The target is a DUF1364 domain-containing protein from Pseudomonadota: MNPKLRQSARGRECTLRLAGACNRNPETTVLCHVKTGGMGRKCPDTAAFFGCSDCHSIYDRADSRWMDYGQDYLAAQALRALVETHEIWKTEGLLNA

The starting binder is an antibody Fv: VH: EVQLVQSGAEVKKPGSSVKVSCKASGYIFTTLSMHWVRQAPGQSLEWIGYIYPRDGETDYNQKFKNRATLTVDNPTNTAYMELSSLRSEDTAFYYCVNKYKFGSYWGQGTLVTVSS VL: DIQLTQSPSTLSASVGDRVTITCRASESLSKHGKNHLTWFQQKPGKAPKLLMYAASNLASGVPSRFSGSGSGTEFTLTISSLQPDDFATYYCQQNVYPPWSFGQGTKVEVK

Computed backbone of the complex, before any changes:
């Protein structure tokens, strides 16, 4: 796994941007892994996006507000966020193997 | 490095509009919100709103929602703030602002003077 | 909307003094274990300069005589030994959620 990818999230704007919940505070941003449904399986750091503290907590279901969103909506936003995050990584030369 | 360069000072009459530009460099323009903040002479800072350039999403301070319009031109890395129906109380320095990598980056400011 | 109130509004001090500025918020700025309070320094005719983020972290290039503390609704900025370059106006800002709010400012001036 690539520690540069995890560091790349720090201080950067959230790519998930959940409606009504995203705090838009880049100071809170961490690497947020996509959920693939496998119990106990860890996604590689490339299967991730930048999530602010609010969006991350909702996406991981640590925050009860996740119940206010349709699961199709959350999956669609995660896919979009993944694509946007990969474009940033590609532009900044962070995808090296 | 992030740099934000704004258009020059403007003198306007009450009832007119002003459009301030902010040209960005040093980062991927579509990936950061651009905020606009103003400061009347001798007073505190006041948030106007933001625009997210990738999709054009905006949000405004309720005080400005009917008079302010935030736009971008992504090919030129330029953000715009338009304020209509100007009053003398709108005399202020107007700043574009973003946050990146635990820094806060401000344009040099644009003085807009509204006088009859 | 979150309201921020600074105290004092004006502070007269001499070089070498310990200076403390307070920012009080109308609701908690603590979220997910972080305090979303920013400090800016502004000199006349200049844009504000970032001083502190997340209440207690120094921004790049800021001298270590500046420190920040607090949580919840009460925050302080401290200058341990005031220098001539530190005579300025200081603003707190909340970044919990939009709209951004700013304190009314604290002017630190020569005694």
């Amino acid at each position: 796994m690539n520690p540069k990818l995890r560091q790349s999230a720090r201080g950067r704007e959230c790519t998930l941007r959940l409606a009504g919940a995203c705090n838009r505070n880049p100071e809170t941003t961490v690497l947020c892994h996509v959920k693939t449904g496998g119990m106990g399986r860890k996604c590689p750091d490339t299967a991730a996006f930048f999530g602010c503290s609010d969006c991350h907590s909702i996406y991981d279901r640590a925050d009860s507000r996740w119940m206010d969103y349709g699961q199709d909506y959350l999956a669609a936003q995660a896919l979009r966020a993944l694509v946007e995050t990969h474009e940033i990584w590609k532009t900044e030369g962070l995808l090296n193997a | 490095e992030v740099q934000l360069v704004q258009s020059g000072a403007e003198v306007k009459k009450p009832g007119s509009s002003v459009k301030v530009s902010c040209k960005a460099s040093g980062y991927i323009f579509t990936t950061l919100s651009m905020h606009w903040v103003r400061q009347a002479p001798g007073q505190s800072l006041e948030w106007i709103g933001y625009i997210y350039p990738r999709d054009g999403e905006t949000d405004y301070n309720q005080k400005f929602k009917n008079r302010a319009t935030l736009t971008v031109d992504n090919p030129t890395n330029t953000a715009y703030m338009e304020l209509s129906s100007l009053r003398s109380e709108d005399t202020a320095f107007y700043y574009c602002v973003n946050k990146y990598k635990f820094g806060s980056y401000w344009g040099q400011g644009t003085l807009v003077t509204v006088s009859s | 909307d979150i309201q921020l109130t600074q105290s004092p509004s004006t502070l007269s001090a001499s070089v070498g003094d310990r200076v403390t500025i307070t920012c009080r918020a109308s609701e908690s700025l603590s979220k997910h274990g972080k305090n979303h309070l920013t400090w800016f320094q502004q000199k006349p005719g200049k844009a504000p300069k970032l001083l502190m983020y997340a209440a207690s972290n120094l921004a790049s290039g800021v001298p270590s005589r500046f420190s920040g503390s607090g949580s919840g609704t009460e925050f302080t900025l401290t200058i341990s030994s005031l220098q001539p370059d530190d005579f300025a106006t200081y603003y707190c800002q909340q970044n919990v959620y939009p709209p951004w709010s700013f304190g009314q400012g604290t002017k630190v001036e020569v005694k």

Binder residues carry VH or VL, numbered sequentially along each chain; all other residues are the target's. VH meets loop residues Arg10 to Glu13, Arg17 and Arg24, and a helix bearing Glu84, Ile88 and Thr91. VL meets Asn25, Thr28, Ser53 and Asp54, and both chains touch Glu27. All structures and outcomes here are model predictions, untested by experiment.

## Variant 1

Q: VH Tyr52 packs against and hydrogen-bonds to Arg17, VH Asp55 salt-bridges it, and VL Ala54 grazes Glu27. I can only afford improvements. Does VH Tyr52Asn + VH Asp55Thr + VL Ala54Glu qualify?

A: It doesn't; predicted binding falls sharply, and no reliable pose emerges. Removing both ring and charge beside Arg17 may be responsible.

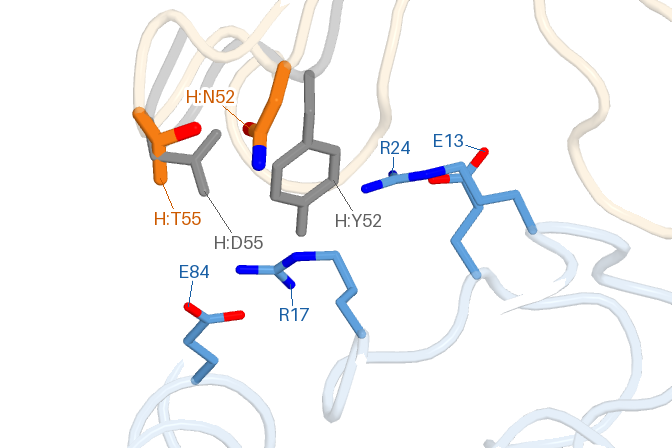
VH Tyr52Asn + VH Asp55Thr, overlaid on the earlier pose near Arg17, with old side chains gray, new ones orange and target residues blue. Dashes in these pictures mark polar contacts in a single prediction; the description keeps to bonds found in a majority of the models.

## Variant 2

Q: VH Leu32 rests on Glu13, VL Asn95 hydrogen-bonds to Asn25, and VL Tyr97 brushes Asn23. Should VH Leu32His + VL Asn95Tyr + VL Tyr97Asn bind better or worse than the running best?

A: Better, the prediction says, and all three carry forward. VH His32 lies against Arg12 and Glu13 and bonds to the Glu13 backbone, while VH Lys99 gains a salt bridge to Glu27. These gains may outweigh the Asn25 bonds lost with VL Tyr95. VL Asn97 makes no lasting contact.

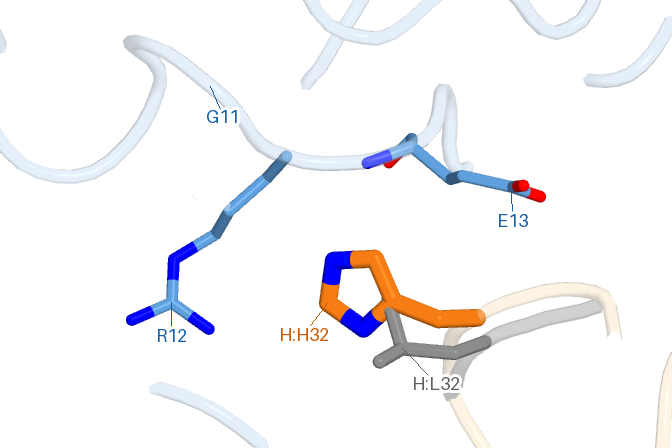
VH Leu32His beside Gly11, Arg12 and Glu13.

## Variant 3

Q: VH His32 holds Arg12 and Glu13, VH Arg54 pairs with Glu84 and Glu87, and VH Lys99 touches Pro26 and pairs with Glu27. Is VH His32Leu + VH Arg54Leu + VH Lys99Gln bad news for binding?

A: Yes, very bad news in the model, which cannot place the binder confidently. Stripping positive charges that face glutamates is a plausible cause.

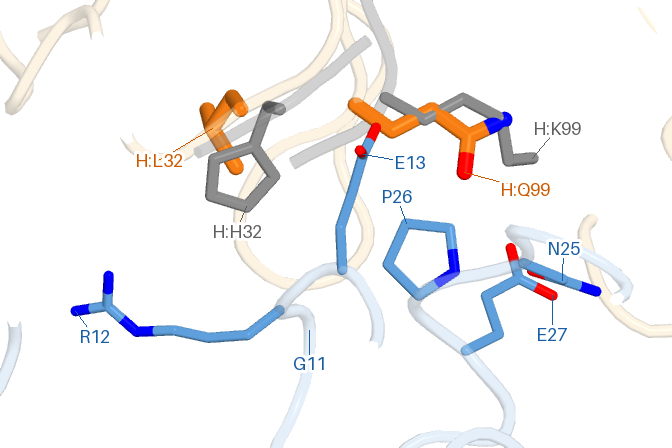
VH His32Leu + VH Lys99Gln near Arg12, Glu13, Pro26 and Glu27.

## Variant 4

Q: VH His32 bonds to the Glu13 backbone, VL Tyr95 skims Asn23 and Asn25, and VL Pro99 has no stable contact. Which way does VH His32Asn + VL Tyr95Asn + VL Pro99His shift affinity?

A: Strongly upward, by prediction; this becomes the running best. VL Asn95 again bonds to Asn25, and VL Pro98 settles against Asn23 and Arg24. VH Asn32 only grazes Glu13 and VL His99 makes no steady contact, so the gain may come from a better-seated CDR-L3.

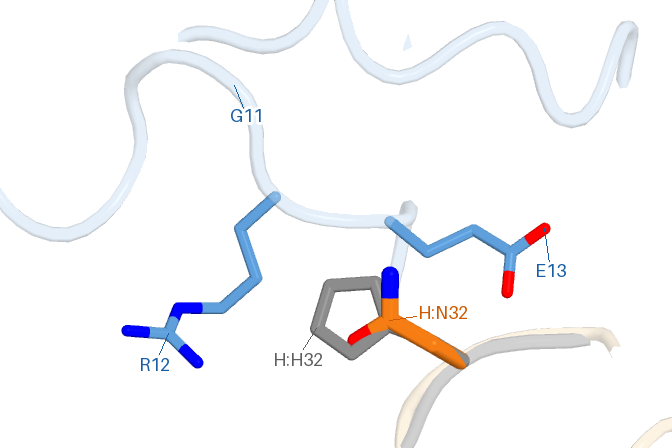
VH His32Asn beside Gly11, Arg12 and Glu13.

## Variant 5

Q: VH Asn32 grazes Glu13, VH Lys99 rests on Pro26, and VL Ser30 has no regular partner. Does VH Asn32Leu + VH Lys99Pro + VL Ser30Tyr earn a place in my budget?

A: No; predicted binding drops steeply. VH Pro99 still meets Pro26, while the other replacements touch little or nothing. VH Lys101 loses its bond to the Arg10 backbone and VH Phe102 leaves Gly11, suggesting that proline distorts CDR-H3.

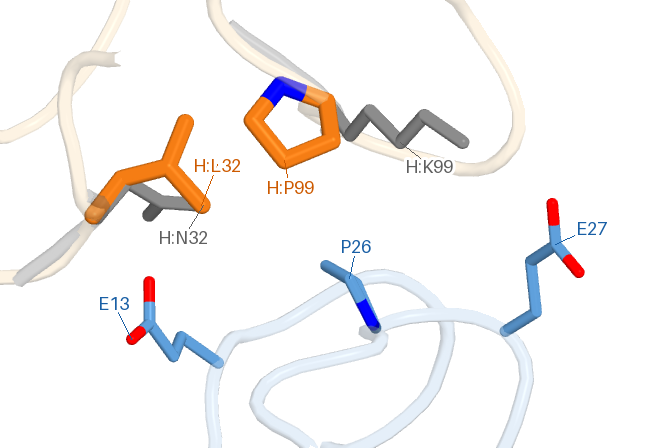
VH Lys99Pro + VH Asn32Leu near Glu13, Pro26 and Glu27.

## Variant 6

Q: VH Ser33 hydrogen-bonds to Glu13, VH Tyr50 packs against and bonds to Arg24, and VH Asp55 pairs with Arg17. If I order VH Ser33Asn + VH Tyr50Ile + VH Asp55Tyr, should I expect better or worse binding?

A: Worse; modelled binding drops. VH Asn33 bonds to Glu13 and Arg24, and VH Tyr55 reaches Glu84. That apparently cannot repay the lost Arg17 salt bridge and the hydrogen bond VH Ile50 cannot make.

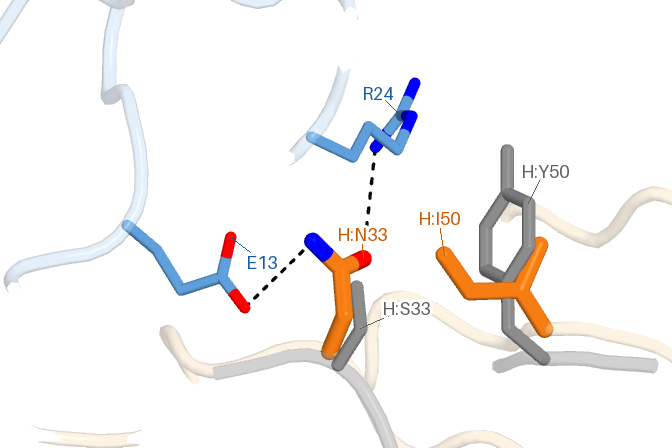
VH Ser33Asn + VH Tyr50Ile beside Glu13 and Arg24.

## Variant 7

Q: VH Asn32 brushes Glu13, VH Ser33 bonds to it, and VH Asp55 salt-bridges Arg17. May I ask whether VH Asn32Lys + VH Ser33Thr + VH Asp55Glu is bad news?

A: Yes, the predicted loss is large. VH Thr33 and VH Glu55 preserve the old bonds, but VH Lys32 sits near Arg12 and the longer VH Glu55 approaches Glu84. Like charges probably repel at both spots.

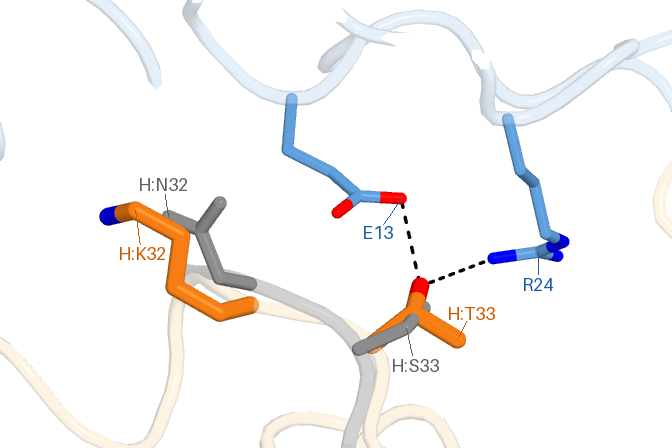
VH Ser33Thr + VH Asn32Lys near Glu13 and Arg24.

## Variant 8

Q: VH Ile28 covers Ile88, Thr91 and Glu92, VH Tyr50 holds Arg24, and VL Asn95 bonds to Asn25. Predict how VH Ile28Val + VH Tyr50Glu + VL Asn95Asp moves affinity.

A: Likely far downward. The shorter VH Val28 hardly reaches the helix. VH Glu50 salt-bridges Arg24 but lies near Glu13, and VL Asp95 keeps Asn25 but lies near Glu27, so both acids may meet repulsion.

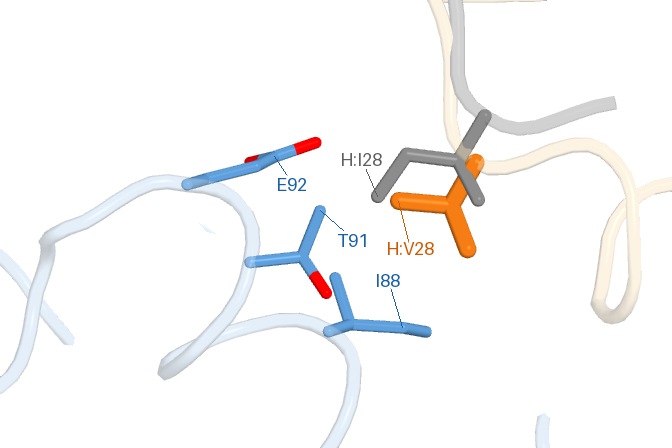
VH Ile28Val facing Ile88, Thr91 and Glu92.

## Variant 9

Q: VH Tyr50 bonds to Arg24, VH Glu57 skims it, and framework residue VL Tyr53 rests on Glu27. Does VH Tyr50Gln + VH Glu57Gln + VL Tyr53Glu qualify as an improvement?

A: It doesn't; computed binding goes down. Both glutamines only brush Arg24, and VL Glu53 brings negative charge to Glu27. Losing the aromatic packing seems to outweigh new bonds from VL His32 to Asp63 and VL Asn95 to Glu27.

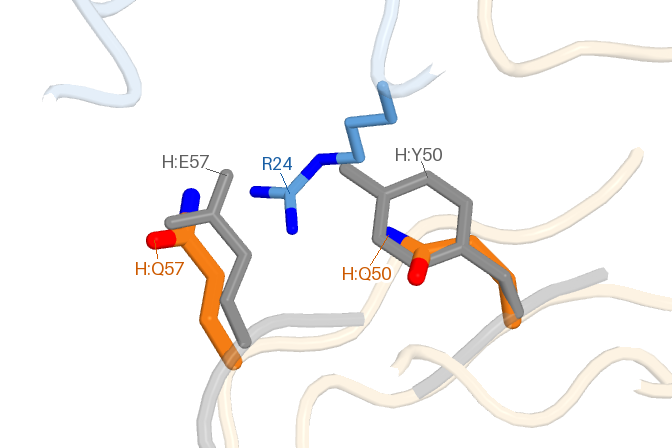
VH Tyr50Gln + VH Glu57Gln beside Arg24.

## Variant 10

Q: VH Tyr52 lies against Glu13 and Arg17, bonding to the latter, and VL Asn95 bonds to Asn25. Would VH Tyr52Phe + VL Asn95Arg bind better or worse than the running best?

A: Worse, according to the model. VH Phe52 keeps the packing but has no hydroxyl for Arg17. VL Arg95 holds Asn25 only through its own backbone. Either lost side-chain bond could matter.

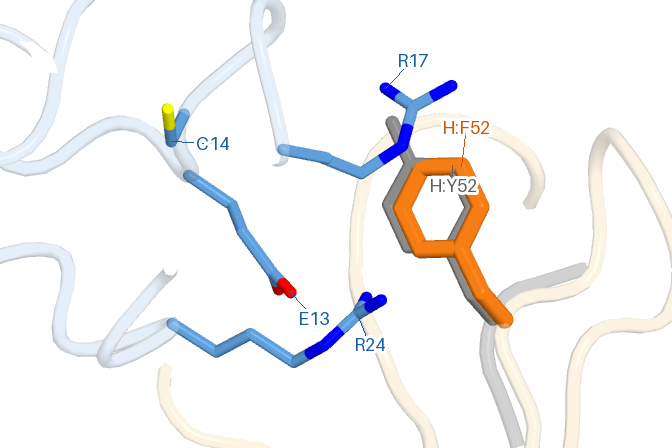
VH Tyr52Phe among Glu13, Cys14, Arg17 and Arg24.

## Variant 11

Q: VH Ser33 bonds to Glu13, VH Tyr50 bonds to Arg24, and VH Tyr100 skims Gly11, Arg12 and Glu92. Is VH Ser33Gly + VH Tyr50Phe + VH Tyr100His bad news?

A: Yes; predicted binding suffers greatly. VH Gly33 retains only its backbone bond, VH Phe50 packs without bonding, and VH His100 just brushes Gly11. VH Tyr52 also loses its Arg17 bond. The missing hydroxyls probably loosen this polar patch.

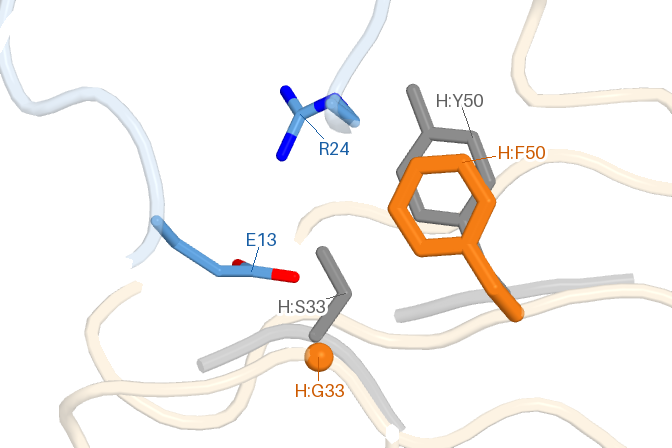
VH Tyr50Phe + VH Ser33Gly beside Glu13 and Arg24.

## Variant 12

Q: VH Ser33 bonds to Glu13, VH Tyr100 makes glancing contacts, and VL His32 packs on Ser53 and Asp54 and bonds to Asp54 and Ser57. Where does VH Ser33Arg + VH Tyr100Gln + VL His32Gln send affinity?

A: Likely steeply downward. VH Arg33 pairs with Glu13 but sits close to Arg17 and Arg24, and VH Asp55 loses Arg17, suggesting crowding and repulsion. VH Gln100 grazes Gly11, while VL Gln32 bonds to Ser53 and Asp54 but misses Ser57.

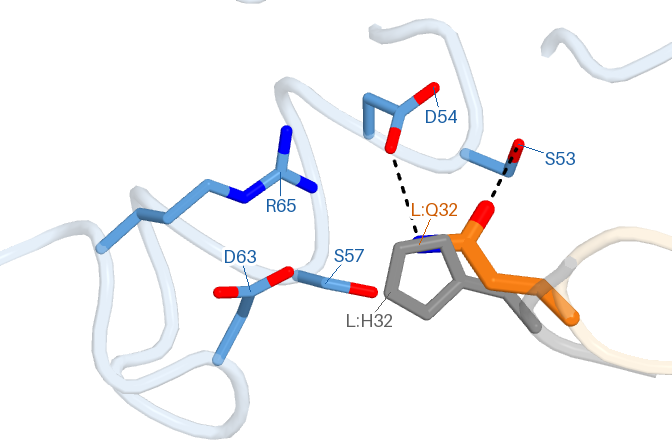
VL His32Gln near Ser53, Asp54 and Ser57.

## Variant 13

Q: VH Thr31 rests on Ile88, VH Asn32 brushes Glu13, and VH Ser33 bonds to it. With money only for stronger binders, should I buy VH Thr31Ser + VH Asn32Asp + VH Ser33Ile?

A: No; predicted binding is far weaker, with no dependable pose to explain why. An acid and a bulky nonpolar group may both be unwelcome beside Glu13.

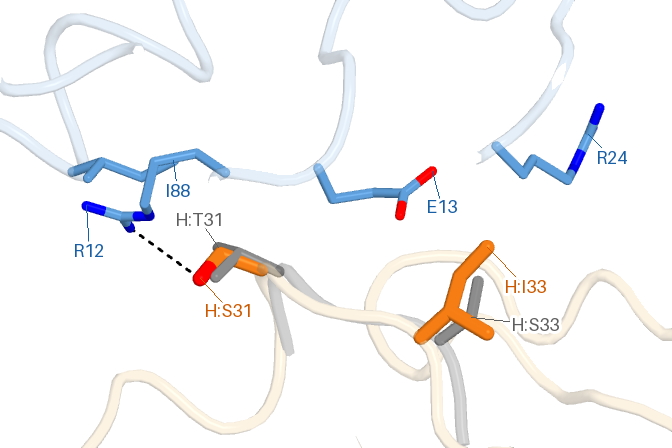
VH Thr31Ser + VH Ser33Ile near Glu13, Arg24 and Ile88.

## Variant 14

Q: VH Ile28 covers Ile88, Thr91 and Glu92, VH Asn32 grazes Glu13, and VL His32 bonds to Asp54 and Ser57. Is VH Ile28Tyr + VH Asn32Lys + VL His32Phe a better or worse order than the running best?

A: Much worse, by prediction. VH Tyr28 loses Ile88, and VL Phe32 packs but cannot hydrogen-bond. VH Lys32 pairs with Glu92 yet again sits near Arg12. Any of these could contribute.

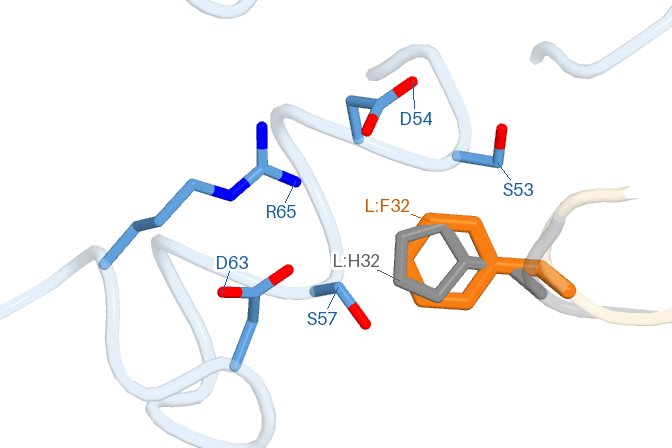
VL His32Phe near Ser53, Asp54 and Ser57.

## Variant 15

Q: VH Ser33 bonds to Glu13, VL Lys31 salt-bridges Asp54 near Arg65, and VL Asn95 bonds to Asn25. Would VH Ser33Tyr + VL Lys31Arg + VL Asn95Arg be bad news?

A: Yes, modelled binding falls a long way. VH Tyr33 reaches Arg24 but gives up the side-chain bond to Glu13, VL Arg31 loses Asp54, and VL Arg95 bonds only through its backbone. The larger side chains seem to fit poorly.

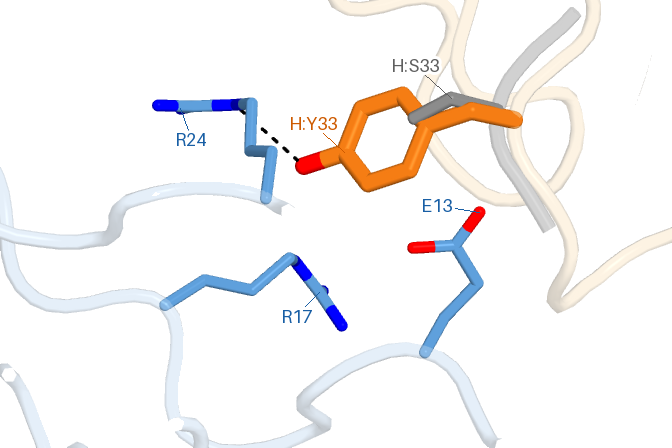
VH Ser33Tyr among Glu13, Arg17 and Arg24.

## Variant 16

Q: VH Asn32 skims Glu13, and VL Pro98 rests against Asn23 and Arg24. In which direction does VH Asn32His + VL Pro98Ser shift affinity?

A: Upward; affinity likely rises, and both substitutions are kept. VH His32 packs against Arg12 and Glu13 and bonds to the Glu13 backbone. VL Ser98 stays on Arg24 and forms a backbone-to-backbone bond with Asn23, perhaps because serine frees the amide that proline's ring ties up. Either substitution may drive the gain.

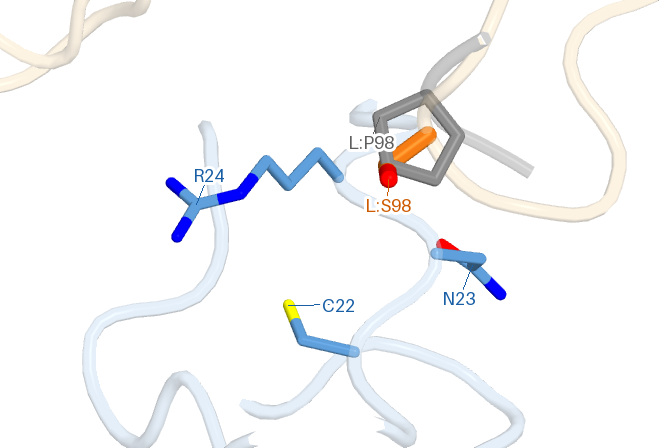
VL Pro98Ser beside Cys22, Asn23 and Arg24.

## What the target wants

Variant 16 is the best overall, predicted to bind far better than the start. It carries VH Leu32His + VL Tyr97Asn + VL Pro98Ser + VL Pro99His: VH: EVQLVQSGAEVKKPGSSVKVSCKASGYIFTTHSMHWVRQAPGQSLEWIGYIYPRDGETDYNQKFKNRATLTVDNPTNTAYMELSSLRSEDTAFYYCVNKYKFGSYWGQGTLVTVSS VL: DIQLTQSPSTLSASVGDRVTITCRASESLSKHGKNHLTWFQQKPGKAPKLLMYAASNLASGVPSRFSGSGSGTEFTLTISSLQPDDFATYYCQQNVNSHWSFGQGTKVEVK

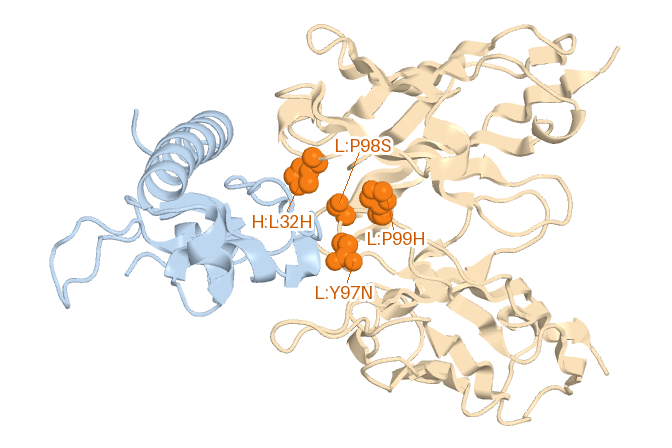
The final complex, with the target pale blue, the binder pale orange and side chains that differ from the start as orange spheres.

Substitutions always came in groups, so these preferences are inferences. Around Glu13, Arg17 and Arg24, the predictions favor histidine at VH 32 (asparagine also serves), a small serine at VH 33, tyrosines with their hydroxyls at VH 50 and 52, and a short acid at VH 55. They favor VH Ile28 against Ile88, and positive charges at VH 54, VH 99 and VL 31 facing Glu84, Glu27 and Asp54 respectively. VL His32, Asn95 and Ser98 supply hydrogen bonds to Asp54, Asn25 and Asn23.

The predictions disfavor lysine at VH 32, bulk at VH 33, proline at VH 99, and new acids beside Glu13 or Glu27. Opposite charges lie close together on this target, so a new salt bridge often brings a repulsive neighbor with it.